# Exploring a nanobody interface with a YlbF family regulator

The target is a bacterial YlbF family regulator: METTIEETAVMQKTRELCQAILDQPNMQSVQRRVKTFMGDEKARGQYDDVVSKGQALQQKQQMSVPLSGEEIADFEQHREALLQNPVAREFMDAQEEMHSVQHTIQQYVTKTLELGRLPTEEDLNGGCCGGHSSCGCGH

The starting binder is a nanobody: QVQLQESGGGLVQAGGSLRLSCKASGITSGFSVMTWYRQAPGKERELVALIFPFGITKTVDSVKGRFTISRDNVQNTVYLEMNNLKPEDTAVYYCNAVNRRDLLSYWGQGTQVTVSS

Predicted complex (target, then binder):
């Protein structure tokens, strides 16, 4: 159990933070949601189709070939239909949820080191200029 | 703009090993799923392995136990560690990343892997 490396208070709190991330109900279900998607032929097929249509648009853009409004609308319609598939939606939500928690934690750490104090909610929302509505941060 | 660059391919004897790398540059915050594909001459491009956060990976049966996909989020790099290589693994290997919100994807240029008998 005991390691040969002395653990700082920061490292202890970091491990507690990581465990708290894992204990969240939405994080507890990530593996299930992803594995359900990987095993669902309909949801995977819809996802692959949307990705394939997007690749076709990107290839034309890369070659400076004009995109028609019909091609763009077709891609967007298939993407919307994908997001209405519950299995695909849960897969997409899992990705967003993991990104969101990581982003929030990263902002707290970054702002703490920049400010030399614990950031307020205003600090995290990019409001380094307070409530005056104008902002010239970095001076 | 996101760019992906594969490296680490080459010529290797059957039974040998290679480690492919795919380094992402630009704005990569939108990616959660990274995938390796391969395309042998005269064949369609096929999925080899994918990686999703939380230690979730998938490899196709033909390479299961021989290939391992991993990622280093600090280096923005995805790896494909290939062991016990066989001549049928000869192909151009491509990495792919899909933006989680708009589902647009990005491809590398590919790296050639040639396995001699």
């Amino acid at each position: 159990m005991e390691t040969t490396i002395e653990e700082t208070a920061v490292m202890q709190k970091t491990r507690e933070l990581c465990q708290a991330i894992l204990d969240q109900p939405n994080m507890q279900s990530v593996q299930r949601r992803v594995k359900t998607f990987m095993g669902d032929e309909k949801a995977r097929g819809q996802y692959d189709d949307v990705v394939s249509k997007g690749q076709a648009l990107q290839q034309k853009q890369q070659m400076s070939v004009p995109l028609s409004g019909e091609e763009i609308a077709d891609f967007e319609q298939h993407r919307e239909a994908l997001l209405q598939n519950p299995v695909a939606r849960e897969f997409m939500d899992a990705q967003e949820e993991m990104h969101s928690v990581q982003h929030t934690i990263q902002q707290y750490v970054t702002k703490t080191l920049e400010l030399g104090r614990l950031p307020t909610e205003e600090d995290l929302n990019g409001g380094c200029c307070g409530g005056h509505s104008s902002c010239g941060c970095g001076h | 703009q996101v760019q992906l660059q594969e490296s680490g391919g080459g010529l290797v004897q059957a039974g040998g090993s290679l480690r492919l790398s795919c380094k992402a540059s630009g704005i990569t915050s939108g990616f959660s799923v990274m995938t390796w594909y391969r395309q042998a001459p005269g064949k369609e491009r096929e999925l080899v392995a994918l990686i999703f956060p939380f230690g979730i990976t998938k490899t196709v049966d033909s390479v299961k136990g021989r290939f391992t996909i991993s990622r280093d989020n600090v280096q923005n790099t995805v790896y494909l560690e290939m062991n016990n290589l066989k001549p049928e693994d000869t192909a151009v290997y491509y990495c792919n990343a899909v933006n989680r919100r708009d589902l647009l994807s990005y491809w590398g240029q590919g790296t050639q892997v040639t396995v001699s008998s």

The site is helical. The nanobody's CDR2 loop covers a hydrophobic patch around target Val34, Met38, Phe91 and Met98, while CDR3 reaches target Tyr47, Phe75 and Glu96. Numbering runs sequentially along each chain, without an antibody scheme.

Every structure and binding effect here is computed, and nothing is measured. Each mutant is built on and compared with the current lead, the best design so far.

## G30P and V33F

In CDR1, Gly30 has no stable contact, and Val33 only grazes target Phe91 and Gln95. With both replacements, predicted binding is stronger, and this mutant becomes the current lead.

Phe33 rests against target Val34, Phe37, Met38 and Phe91, Pro30 brushes target Gln102, and binder Phe31 gains contacts. The larger ring probably fills hydrophobic space, though proline may also help by stiffening the loop.

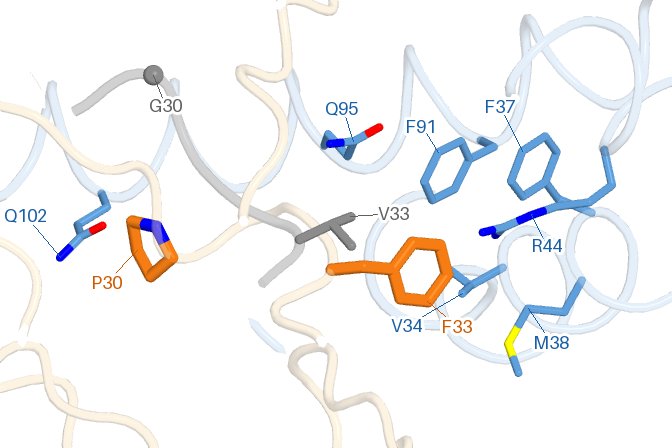
V33F and G30P near target Val34, Phe91 and Gln102, with old side chains gray, new ones orange and target residues blue. These views use one predicted model apiece and draw its polar contacts as dashes; the text counts only contacts that most of the models share.

## S29V, F52L and K58E

CDR1's Ser29 has no lasting contact in the current lead. In CDR2, Phe52 touches target Val34, Phe91, Gln95 and Met98, and Lys58 touches target Met38. Predicted affinity is about the same, so the lead stays.

Val29 remains unengaged, Leu52 keeps only target Gln95, and Glu58 meets target Val34, Lys35 and Met38. The nanobody shifts, its Tyr37 bonding to target Asp48 while its Phe31 loses contacts. Gains and losses may cancel.

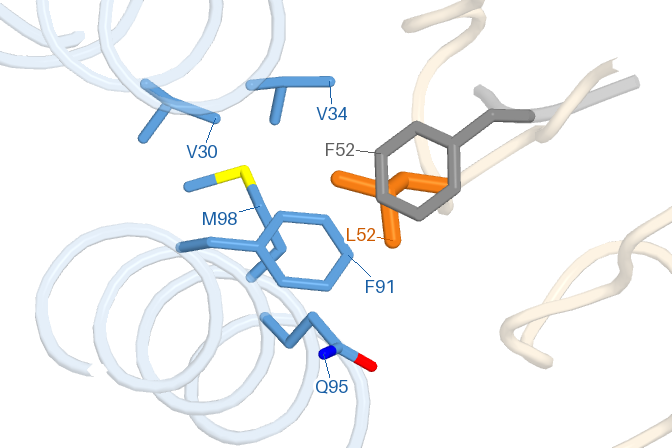
F52L beside target Val34, Phe91, Gln95 and Met98.

## S32A, D102Y and L103P

CDR1's Ser32 grazes target Gln95. In CDR3, Asp102 brushes target Phe75 and Arg79, while Leu103 nestles among target Tyr47, Val50, Arg79 and Met92. The mutant comes out far behind in the prediction.

It cannot be placed reliably on the target. Proline could remove a hydrophobic anchor and distort CDR3, but the three replacements are not tested separately.

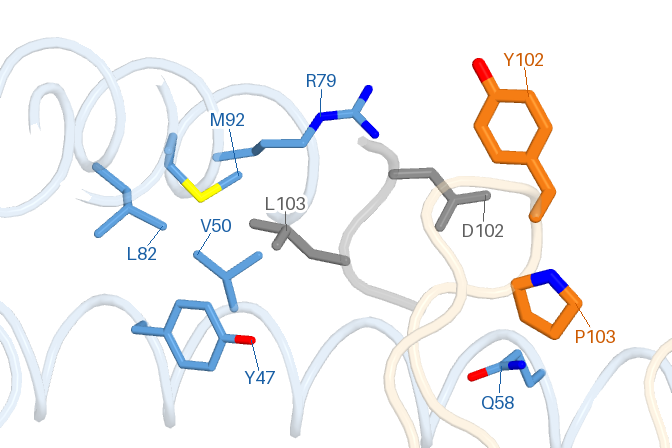
L103P and D102Y laid onto the lead's pose, near target Tyr47, Arg79 and Met92.

## K58E and N99D

Binder Lys58 lies against target Met38, and CDR3's Asn99 has no regular partner. Predicted binding is weaker with this pair.

Glu58 adds target Val34 and Lys35, while Asp99 stays unengaged. The pose moves, costing binder Phe31 and Phe33 some contacts, which may outweigh new framework hydrogen bonds to target Asp48 and Gln55.

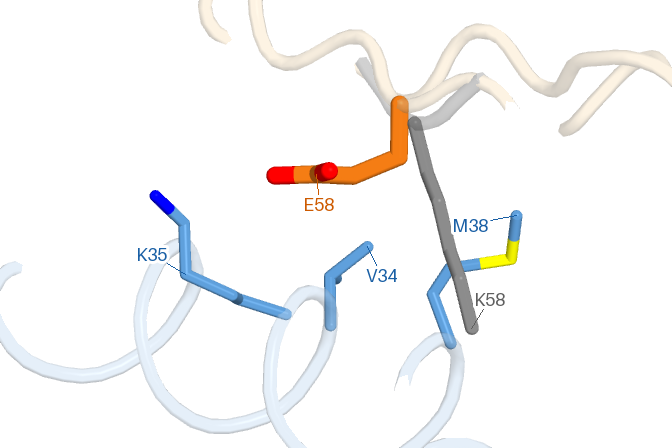
K58E near target Val34, Lys35 and Met38, with the old binder laid onto the new pose.

## L50V and S105G

CDR2's Leu50 touches target Met38, and the backbone of CDR3's Ser105 hydrogen-bonds to target Gln58. Shortening both gives much lower predicted affinity.

Both contacts survive, so they do not explain the drop. Elsewhere, alongside some gains, binder Phe33 loses target Val34 and binder Phe54 loses its bond to target Gln31, suggesting an indirect effect.

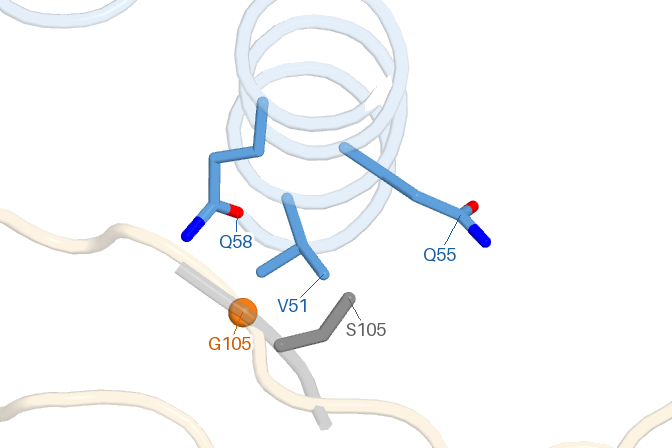
S105G beside target Val51, Gln55 and Gln58.

## L50V and K58E

Binder Leu50 and Lys58 both lean on target Met38. This combination comes out behind in the prediction.

Both new residues retain that contact, and Glu58 adds target Lys35. Again the nanobody moves, trading some contacts at its Phe31 for a bond to target Asp48, apparently without a net benefit.

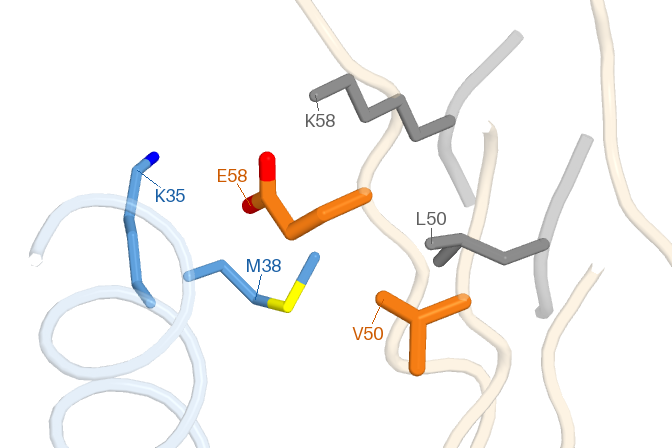
K58E and L50V beside target Lys35 and Met38.

## S29V, K58E and S105G

Binder Ser29 lacks a steady partner, Lys58 touches target Met38, and Ser105 bonds to target Gln58. Predicted affinity is higher, and all three replacements enter the current lead.

In the shifted pose, Glu58 contacts target Val34, Lys35 and Met38 and hydrogen-bonds to target Gln31. Val29 stays unengaged, and Gly105 keeps the backbone bond. Glutamate plausibly suits the nearby positive lysine, but earlier K58E mutants bring no gain, so the combination seems to matter.

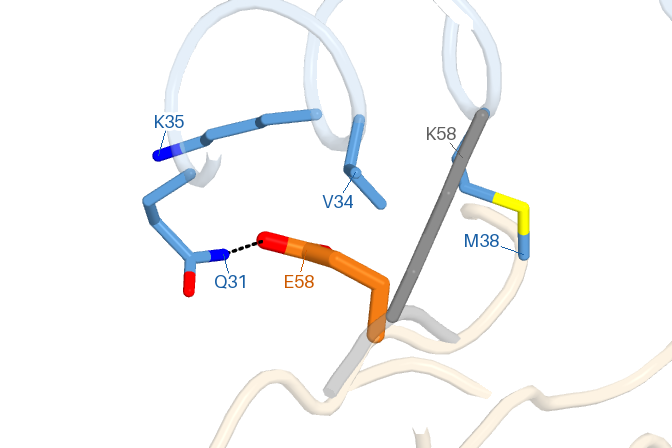
K58E near target Gln31, Val34, Lys35 and Met38, with the old binder laid onto the new pose.

## I56Y and L104F

CDR2's Ile56 sits against target Val30, Gln31 and Val34, and CDR3's Leu104 against target Gly54, Gln58 and Phe75. With aromatics at both positions, predicted binding is much weaker.

Tyr56 loses target Val30 but bonds to the backbone of target Gln31. Phe104 exchanges target Gly54 for Leu57, and binder Asp102 loses its bond to target Arg79. Either ring could be too bulky.

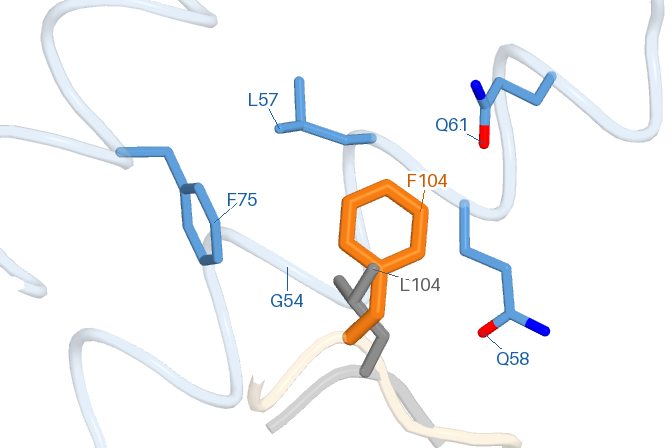
L104F among target Gly54, Leu57, Gln58 and Phe75.

## I56Y and T57Y

Binder Ile56 touches target Val30, Gln31 and Val34, while its neighbor Thr57 skims target Gln31. Predicted affinity is essentially unchanged, and neither replacement is kept.

Tyr56 makes the same contacts as in the previous mutant, and Tyr57 finds no stable partner. Tyrosine thus seems tolerable at 56, pointing to L104F as the likelier cause of the previous loss.

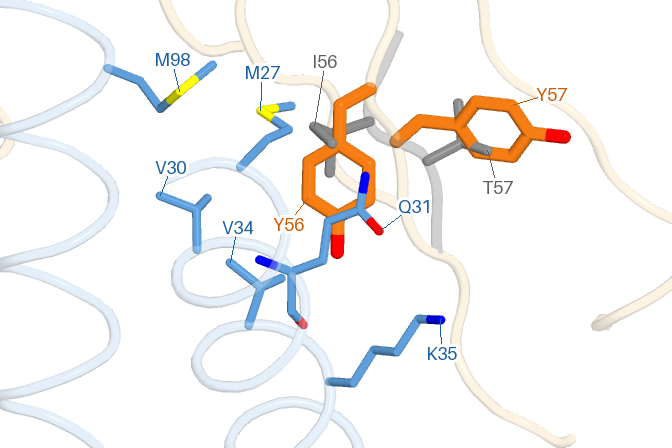
I56Y and T57Y near target Val30, Gln31 and Val34.

## L50V and F52L

Binder Leu50 now touches target Val34, Met38 and Phe91, and binder Phe52 touches target Phe91, Gln95 and Met98. The mutant comes out ahead in the prediction and becomes the current lead.

Binder Val50 keeps target Met38, and Leu52 meets target Val34 and Gln95. Binder Ile56 reaches target Met98, while binder Ser32 and Arg45 bond to target His99 and Gln55, respectively. Smaller side chains may let the surrounding surface settle closer, although L50V appears in two earlier losses and seems to depend on context.

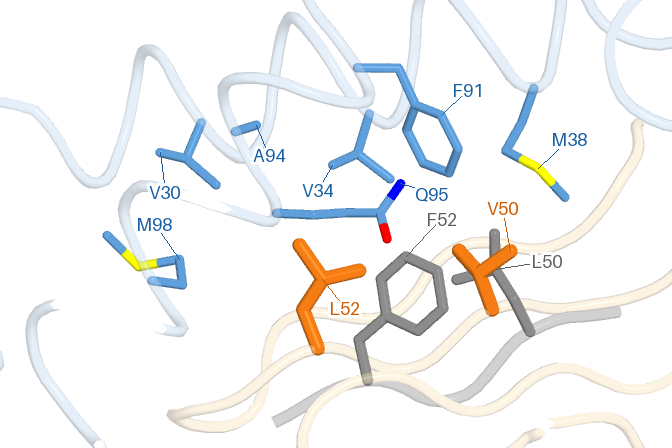
F52L and L50V among target Val34, Met38, Phe91 and Gln95.

## L52M, I56F and L104I

Binder Leu52 contacts target Val34 and Gln95; binder Ile56, target Met27, Val30 and Met98; and binder Leu104, target Gly54, Gln58 and Phe75. Predicted affinity ends up far lower.

Met52 loses target Gln95, Phe56 loses both target methionines, and Ile104 loses target Phe75. All three remain hydrophobic, which suggests that shape matters too.

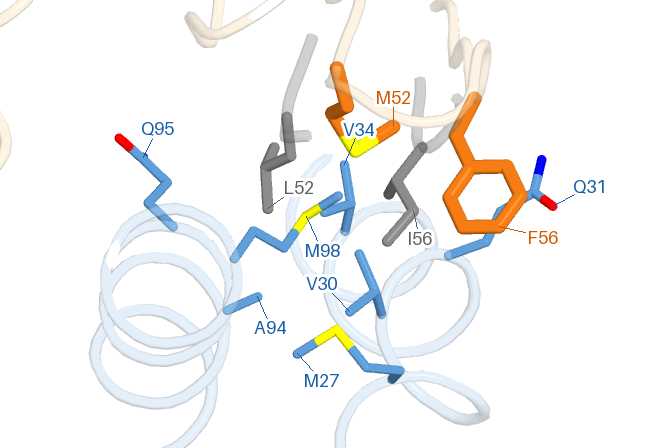
I56F and L52M near target Met27, Val30, Val34 and Met98.

## L52V and I56E

Binder Leu52 and Ile56 together cover target Met27, Val30, Val34, Gln95 and Met98. Replacing them leaves predicted binding much weaker.

Val52 scarcely reaches target Val34, and Glu56 touches only target Gln31. Shortening one side chain and charging the other probably leaves the hydrophobic patch poorly covered.

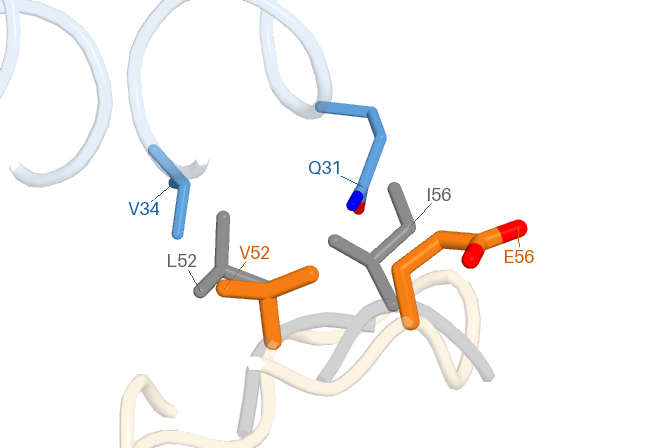
I56E and L52V near target Gln31 and Val34, with the old binder laid onto the new pose.

## I56A, T59G and D102E

Binder Ile56 rests on target Met27, Val30 and Met98. CDR2's Thr59 grazes target Met38, and CDR3's Asp102 brushes target Phe75 and Arg79. In the prediction, this mutant falls far behind.

No dependable pose emerges. Lost isoleucine packing is a plausible cause, as is extra flexibility from glycine, but neither is isolated.

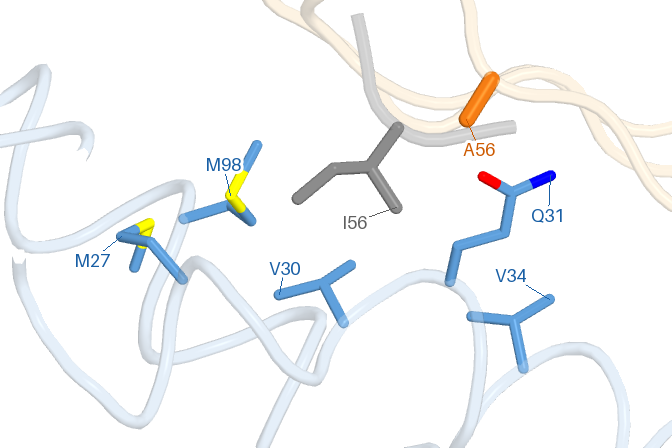
I56A beside target Met27, Val30 and Met98.

## T57P and R100Y

Binder Thr57 now bonds through its backbone to target Gln31. CDR3's Arg100 lies along target Gln95, Glu96 and His99, forming a salt bridge to the glutamate and a hydrogen bond to the histidine. The result is much lower predicted affinity.

Tyr100 keeps the packing but neither polar interaction, and Pro57 loses its contact. Tyrosine has no positive charge and proline no backbone NH, so both may contribute.

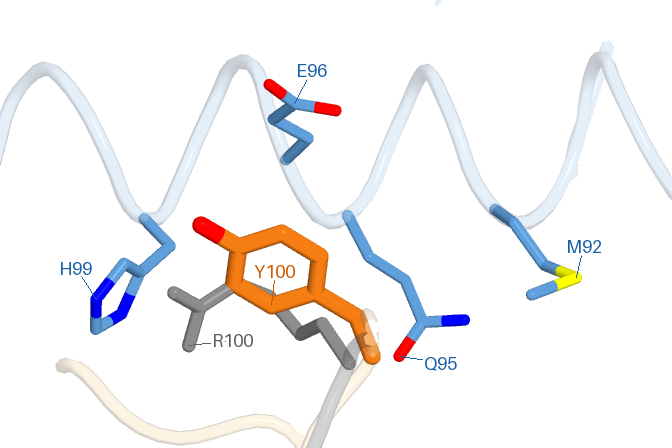
R100Y beside target Gln95, Glu96 and His99.

## F33L, F54S and E58Y

Binder Phe33 touches target Phe91 and Gln95, CDR2's Phe54 sits among target Ile21, Met98, Val101 and Gln102, and binder Glu58 meets target Val34, Lys35 and Met38. Predicted binding is far weaker, and the lead stands.

The mutant's placement is too uncertain to assign contacts. Removing two aromatic rings probably sacrifices hydrophobic packing, and the lost charge may matter too.

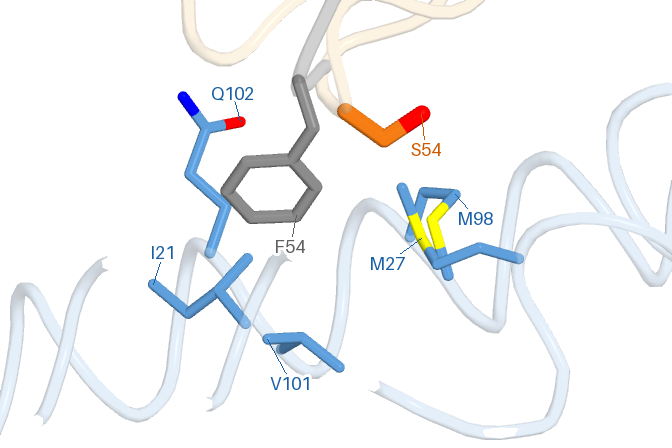
F54S laid onto the lead's pose, near target Ile21, Met98 and Val101.

## The final design: S29V, G30P, V33F, L50V, F52L, K58E and S105G

The best design overall has much stronger predicted binding than the start and a confidently modelled interface: QVQLQESGGGLVQAGGSLRLSCKASGITVPFSFMTWYRQAPGKERELVAVILPFGITETVDSVKGRFTISRDNVQNTVYLEMNNLKPEDTAVYYCNAVNRRDLLGYWGQGTQVTVSS

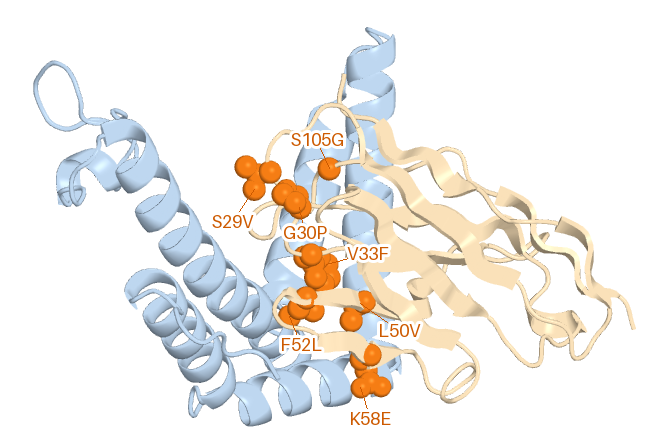
The final complex, with the target pale blue, the binder pale orange and side chains that differ from the start as orange spheres.

## What this target wants

The predictions favor well-fitted hydrophobic side chains over the patch around target Val34, Met38, Phe91 and Met98. On the binder, that means aromatics at 33 and 54, isoleucine at 56, and the smaller pairing of Val50 and Leu52. In CDR3, they favor leucines at 103 and 104, facing target Tyr47 and Phe75.

Polar contacts surround this core. The favored arrangement puts a positive residue at binder 100 against target Glu96 and, in the right combination, glutamate at binder 58 near target Lys35. Framework Tyr37 and Arg45 add hydrogen bonds to target Asp48 and Gln55.

The predictions disfavor mutants with proline at binder 57 or 103, a tiny or charged residue at 56, serine at 54, tyrosine at 100, or a reshaped side chain at 104. Because every replacement is tested alongside others, these preferences are firmer for the combinations than for any single residue.